A binder for this site on SdhE, an FAD assembly factor from Burkholderiales, has to fit a surface of helices and loops where charged side chains lie among nonpolar ones. The chemical problem is to cover the greasy patches while leaving polar groups either a partner or access to water.

Target sequence: MTPPAAPSALPPQGGAPSGPAEPDPRRLLGSTDLSRLKWRCRRGLLENDLFIERFFQRHEASLTNRHADGMAVLMDLADNDLLDLLLCRREPEGELHRPEVIEVLGMLRARPPASAPAAP

Starting nanobody: QVQLQESGGGLVQAGGSLRLSCAASGSVSSINVMGWYRQAPGKQRELVAVITDGGTNYADSVKGRFTISRDNAKNTVYLQMDSLRPEDTAVYYCNAGNRGPYYQEYWGQGTQVTVSS

Predicted complex (target, then binder):
């Protein structure tokens, strides 16, 4: 039994800040966390995948921890339940009525007008 | 309504530096994301850098060479481009918007950056 082993019985945690305990919800996702989110958002239903692809094309550079949390909640839904939300056939209720979910659902649904100048 | 005006583009030799500026005017209080994209001929437009209250992100191809910053008092975002390479040649576009539940997005007209070998 070695008392110094109690801390060294753990892998080096030096690089790991307190993740889930205190993440700043406004902090931008790093490349690793963004890749994990994109992988988690892969679905098998084509309509869902088209919404999700457009979402990432538009927003991935500015996604935050709060966006990731909201997307994770939506991605736990069955494909048809997610599609009903994306198509505005249902609104988020109950456990889905959370600010982070409402925010990313709006971003998934949004069809902003095309900005003019060099858009192509 | 927001207008974006880019400046600072031009011709520079490889290894050189340029600093791009993008001044936002109009209803700027709603803007919470600003950034730079670029498009080389025959290629898709790609992210270069973005800045928000939560920090900055960069494309892998420019990390360590480019730095985005902003001056909130002037509603202006900057892209410092160092160690430029010919593959950085592109039209650079300023981008600004609101990334909340009501998506709004604005683009500048673009400024040409040409890096000669």
């Amino acid at each position: 039994m070695t008392p110094p082993a109690a801390p060294s019985a753990l892998p080096p945690q030096g690089g790991a800040p307190s993740g889930p305990a205190e993440p700043d919800p406004r902090r931008l996702l790093g490349s690793t966390d963004l890749s994990r989110l994109k992988w988690r958002c892969r679905r098998g239903l084509l309509e869902n995948d088209l919404f999700i692809e457009r979402f990432f094309q538009r927003h991935e550079a500015s996604l935050t921890n709060r966006h990731a949390d909201g997307m994770a909640v939506l991605m736990d839904l069955a494909d048809n339940d997610l599609l009903d939300l994306l198509l505005c056939r249902r609104e988020p209720e109950g456990e889905l009525h959370r600010p982070e979910v409402i925010e990313v659902l709006g971003m998934l649904r949004a069809r902003p007008p095309a900005s003019a100048p060099a858009a192509p | 309504q927001v207008q974006l005006q880019e400046s600072g583009g031009g011709l520079v030799q490889a290894g050189g530096s340029l600093r791009l500026s993008c001044a936002a005017s109009g209803s700027v209080s709603s803007i919470n994301v600003m950034g730079w994209y670029r498009q080389a001929p025959g290629k898709q437009r790609e992210l270069v850098a973005v800045i928000t209250d939560g920090g900055t992100n960069y494309a892998d191809s420019v990390k360590g060479r480019f730095t985005i910053s902003r001056d909130n008092a002037k509603n202006t975002v900057y892209l410092q481009m160092d160690s430029l390479r010919p593959e950085d040649t592109a039209v650079y576009y300023c981008n600004a918007g609101n990334r909340g539940p009501y998506y709004q997005e604005y683009w500048g007209q673009g400024t040409q950056v040409t890096v000669s070998s």

All structures and binding effects here are model predictions, and none is an experimental finding. Residues are numbered sequentially along each chain, without an antibody numbering scheme. Each trial makes replacements in the nanobody and is compared with the working design, the best so far.

Q: Briefly, what do Tyr103Trp and Gln104Glu together do to predicted binding?

A: They improve it, and both enter the working design. In CDR3, Tyr103 lies against target His59 and Ala110. The larger tryptophan keeps both, reaches Met107 and forms a backbone hydrogen bond with Gly106. Position 104 has no steady contact before or after. Elsewhere, binder Arg99 and Glu105 gain salt bridges to target Glu103 and Arg58, while binder Leu47 and Asn57 lose some packing. The broader ring plausibly helps, but this trial cannot divide the credit.

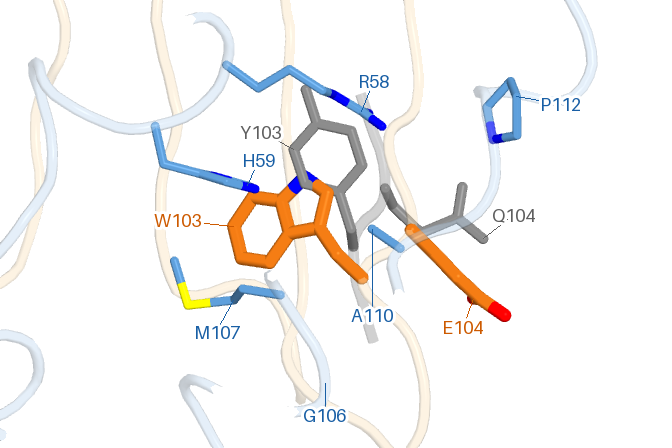
Tyr103Trp and Gln104Glu near target His59, Gly106 and Met107, with old side chains gray, new ones orange and target residues blue. Only one of the repeated predictions is pictured each time, with dashes for its possible hydrogen bonds; the text follows the consensus of the predictions, so the two can differ.

Q: Is Val28Ile likely to make the binder stickier toward the target?

A: No, predicted binding is about the same, so valine stays. Neither side chain at this CDR1 position steadily touches the target, leaving the extra carbon little to do.

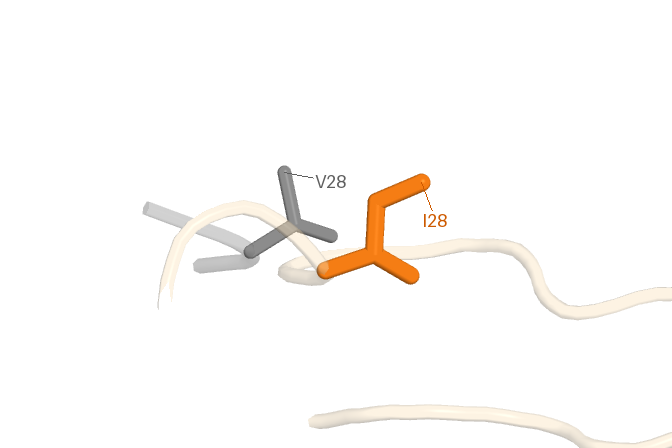
Val28Ile, with no target residue close enough to draw.

Q: Gly54Trp would impair recognition of the target. True?

A: True, predicted recognition is greatly impaired. In CDR2, Gly54 makes a backbone hydrogen bond with target Leu28. With tryptophan, no reliable bound arrangement emerges. Such a close approach between backbones may leave no room for a side chain.

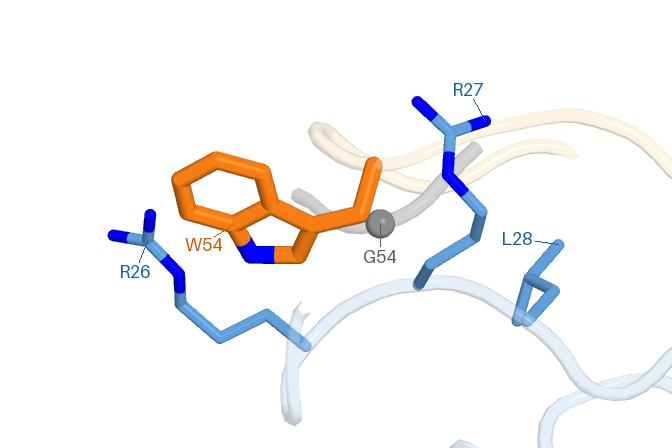
Gly54Trp beside target Arg26, Arg27 and Leu28.

Q: Good or bad for predicted binding: Asp53Ser with Asn57Phe?

A: Very bad. In CDR2, Asp53 grazes target Arg26, and Asn57 hydrogen-bonds to the backbone of target Ala61. The variant cannot be placed with confidence. It gives up both a negative charge near arginine and a hydrogen-bonding amide, and either loss could matter.

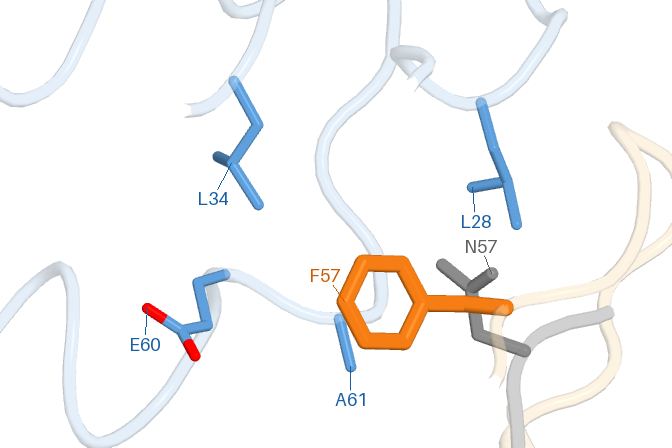
Asn57Phe near target Leu28, Glu60 and Ala61.

Q: Is the binder predicted to bind better with Thr52Glu?

A: No, far worse. Thr52 in CDR2 lightly touches target Leu28 and Ser62, whereas the glutamate variant has no convincing binding position. A longer, charged side chain may fit poorly in this partly nonpolar spot.

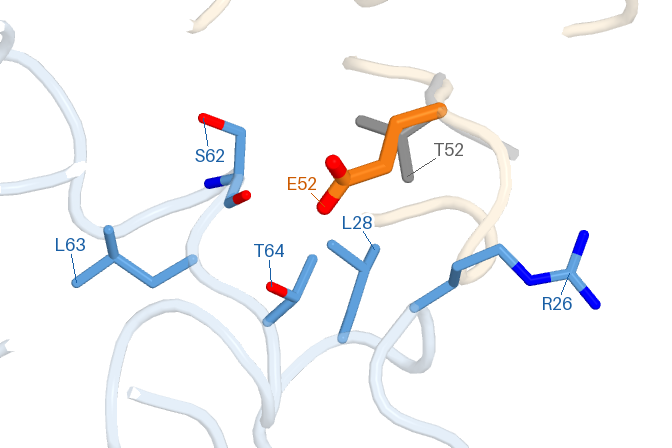
Thr52Glu, overlaid on the earlier complex near target Leu28 and Ser62.

Q: In brief, how do Val50Gly and Tyr102Arg affect predicted binding?

A: They impair it severely, leaving the complex uncertain. Val50 in CDR2 rests on target Ala61, and Tyr102 in CDR3 on target Arg109. Glycine removes a nonpolar contact surface, and arginine could bring like charges together, but their effects cannot be separated here.

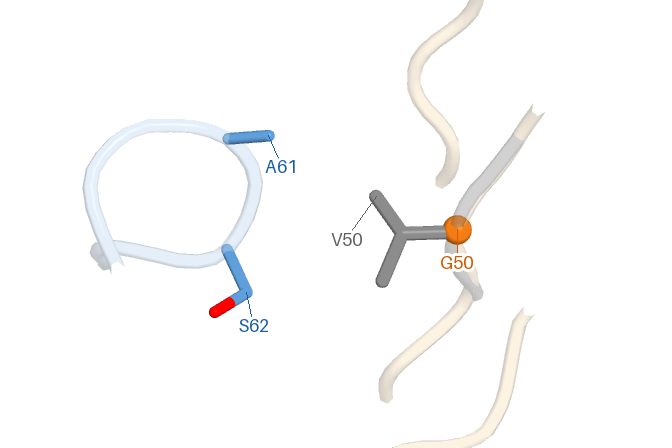
Val50Gly, overlaid on the earlier complex near target Ala61 and Ser62.

Q: Is Pro101His likely to make the binder stickier?

A: No, likely far less sticky. Pro101 only brushes target Gly106, yet with histidine no trustworthy complex is predicted. So light a contact does not explain the loss; proline's rigid ring may help shape CDR3.

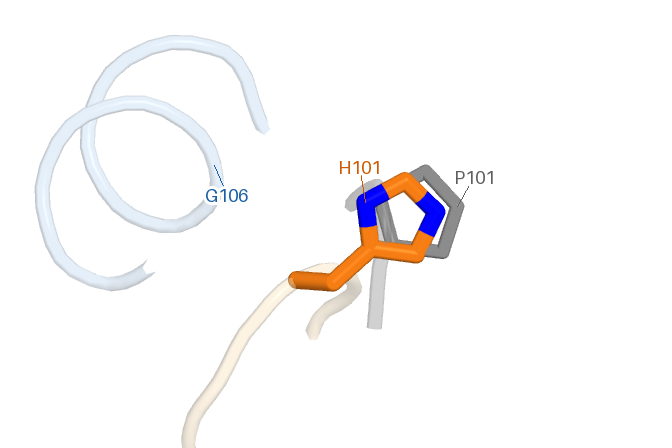
Pro101His near target Gly106.

Q: Trp103Asn would impair recognition. Is that so?

A: Yes, it is predicted to. Asparagine still meets target Met107 and Ala110 but loses the packing on His59 and the backbone bond to Gly106. Binder Arg99 also loses its salt bridge, while Leu47 regains target Ala61. A small amide apparently cannot span this patch as an aromatic ring does.

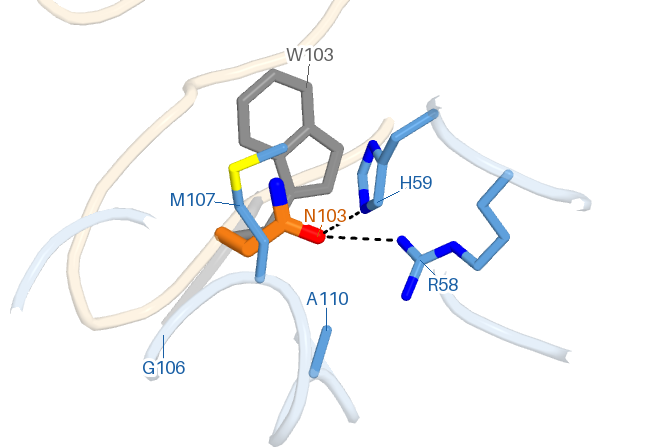
Trp103Asn among target His59, Gly106, Met107 and Ala110.

Q: Is Gly54Val good or bad for predicted binding?

A: Bad. Valine leans on target Arg26, but the backbone bond to target Leu28 disappears. Binder Arg99 also parts from target Glu103, while Leu47 touches target Ala61. With both valine and tryptophan faring worse, this position seems to need glycine's small size or backbone freedom.

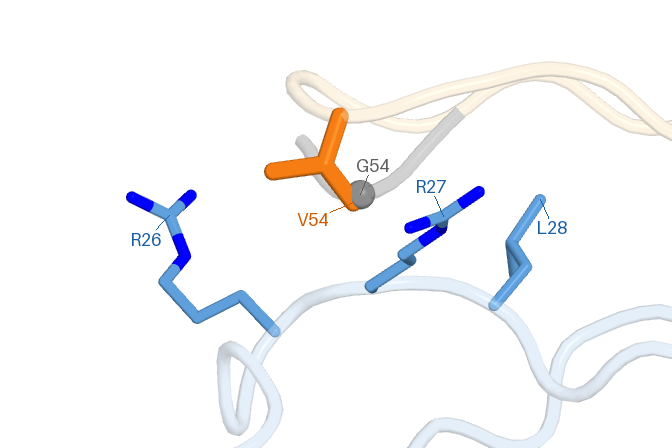
Gly54Val beside target Arg26, Arg27 and Leu28.

Q: Does the modelled binder bind better with Gly55Phe?

A: No, much worse. Gly55 in CDR2 scarcely reaches target Leu28, while phenylalanine lies across Arg26, Arg27 and Leu28, and binder Val50 adds contact with target Ser62. These added contacts do not explain the decline. The turn may depend on a backbone shape that glycine adopts more easily.

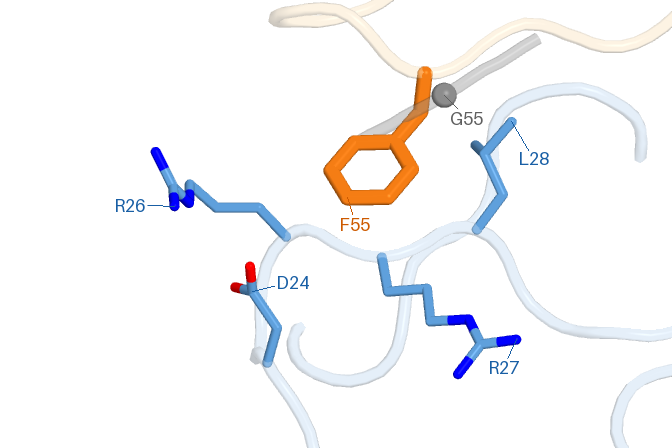
Gly55Phe near target Arg26, Arg27 and Leu28.

Q: Briefly, what does Val50Ser do to predicted binding?

A: It impairs it greatly. Valine packs against target Ala61, and with serine no dependable complex forms. A small hydroxyl-bearing side chain is probably a poor partner for alanine's methyl group.

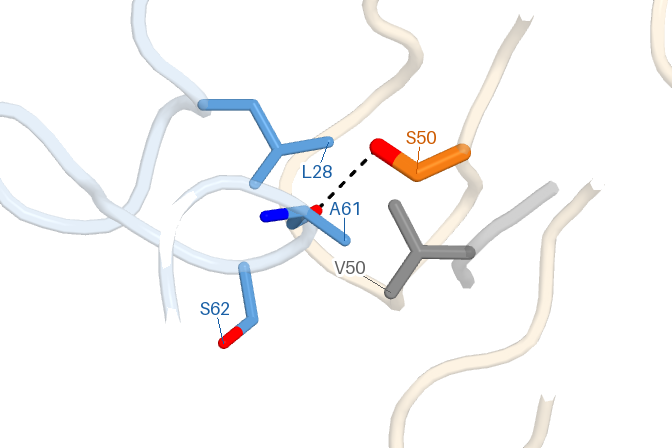
Val50Ser near target Ala61 and Ser62.

Q: Is Tyr102Asp likely to make the binder stickier?

A: No, likely less sticky. Tyrosine lies against target Arg109, but aspartate finds no steady partner despite its complementary charge. The salt bridges from binder Arg99 and Glu105 vanish, and new packing by Val33, Leu47 and Trp103 does not compensate. The ring's broad face seems more useful here than a charge.

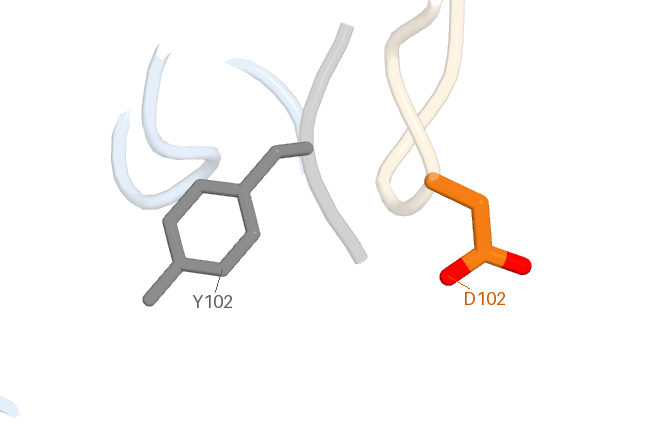
Tyr102Asp, with the old binder overlaid on the new complex and no target residue close enough to draw.

Q: Val50Leu would impair recognition. True?

A: True, and the predicted loss is large. Leucine keeps target Ala61 and adds Ser62. Binder Trp103 picks up target Arg58 and Pro112, while Arg99 leaves target Glu103, suggesting a shifted fit. Taken with serine, this implies that position 50 needs valine's compact shape as well as its nonpolar character.

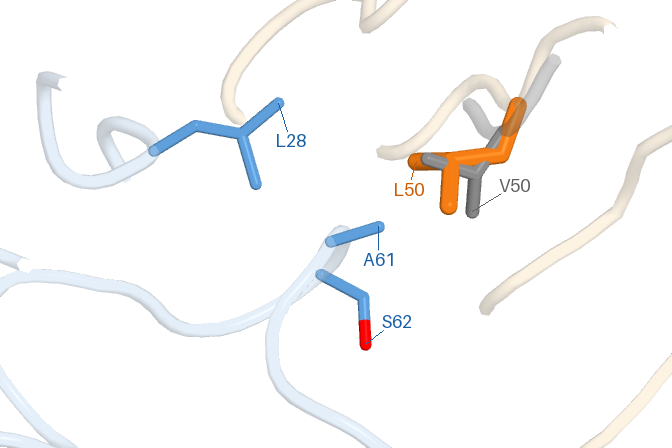
Val50Leu near target Ala61 and Ser62.

Q: Good or bad for predicted binding: Arg99Gly?

A: Good, and glycine joins the working design. This CDR3 arginine packs against target Glu103 and forms a salt bridge with it, whereas glycine hardly touches it. However, binder Tyr37 in the framework and Asn95 in CDR3 both gain hydrogen bonds to target Arg58. Removing the long, charged side chain may let the binder settle better, and the salt bridge appears dispensable.

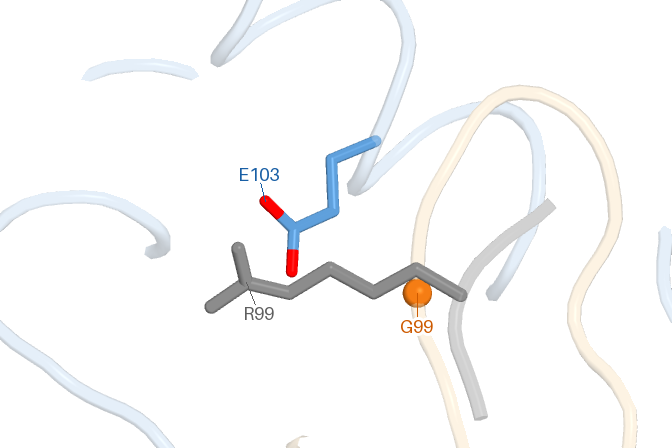
Arg99Gly beside target Glu103.

Q: Is binding predicted to be better with Thr52Phe and Gly100Ser?

A: No, far worse, with no credible placement on the target. Thr52 skims target Leu28 and Ser62, and Gly100 in CDR3 skims target Ile102, Glu103 and Gly106. Both replacements add bulk close to the target, so either might crowd the interface.

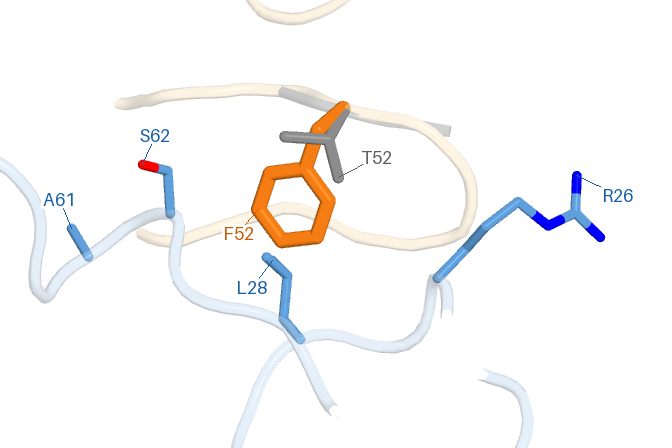
Thr52Phe, overlaid on the earlier complex near target Leu28 and Ser62.

Q: In brief, how does Gly99Tyr affect predicted binding?

A: It improves it, and tyrosine is carried forward. Where glycine only grazes target Glu103, tyrosine packs against His67, Glu103 and Met107. Binder Trp103 recovers its backbone bond to target Gly106, though it loses Ala110, and Pro101 loses target Ile102. A neutral aromatic ring seems to cover this space between helices better than arginine or glycine does.

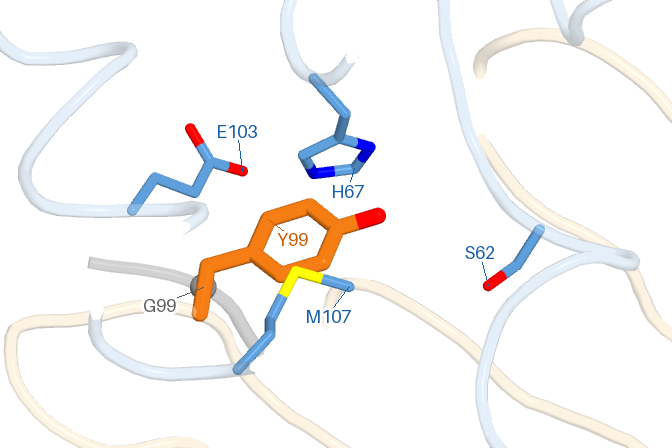
Gly99Tyr among target His67, Glu103 and Met107.

Q: Is Asn57Leu likely to make the binder stickier?

A: No, likely far less sticky, so asparagine stays. Both side chains pack on target Ala61, but only asparagine hydrogen-bonds to its backbone. Since leucine is similar in size, the lost bond is the probable cause, which also fits the earlier trial that includes phenylalanine here.

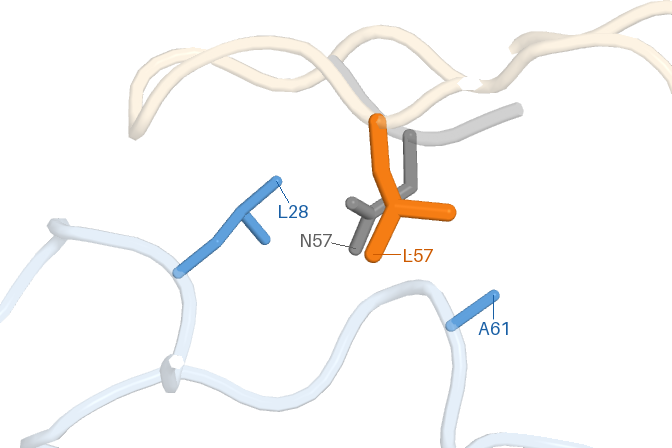
Asn57Leu near target Leu28 and Ala61.

The best design overall carries Arg99Tyr, Tyr103Trp and Gln104Glu. It has a confidently modelled interface and is predicted to bind far better than the starting nanobody.

Final sequence: QVQLQESGGGLVQAGGSLRLSCAASGSVSSINVMGWYRQAPGKQRELVAVITDGGTNYADSVKGRFTISRDNAKNTVYLQMDSLRPEDTAVYYCNAGNYGPYWEEYWGQGTQVTVSS

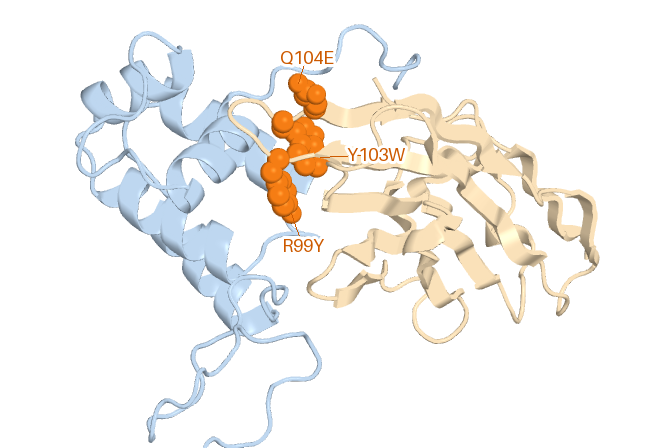
The final complex, with the target pale blue, the binder pale orange and side chains that differ from the start as orange spheres.

For this target, the predictions favor aromatic side chains in CDR3: Tyr99 against target His67, Glu103 and Met107, Trp103 against target His59 and Met107, and Tyr102 against an arginine, which is target Arg111 in the final model. Polar partners surround target Arg58, with hydrogen bonds from binder Tyr37 and Asn95 and a salt bridge from Glu105. Binder Asp53 pairs with target Arg26.

In CDR2, the predictions favor keeping the existing fit: compact, nonpolar Val50 and hydrogen-bonding Asn57 at target Ala61, small Thr52, and glycines at 54 and 55. They disfavor adding bulk to that loop, exchanging Pro101 for histidine, and trading the rings at 102 and 103 for short polar groups. Neither extra contact nor an opposite charge is enough by itself to improve predicted binding.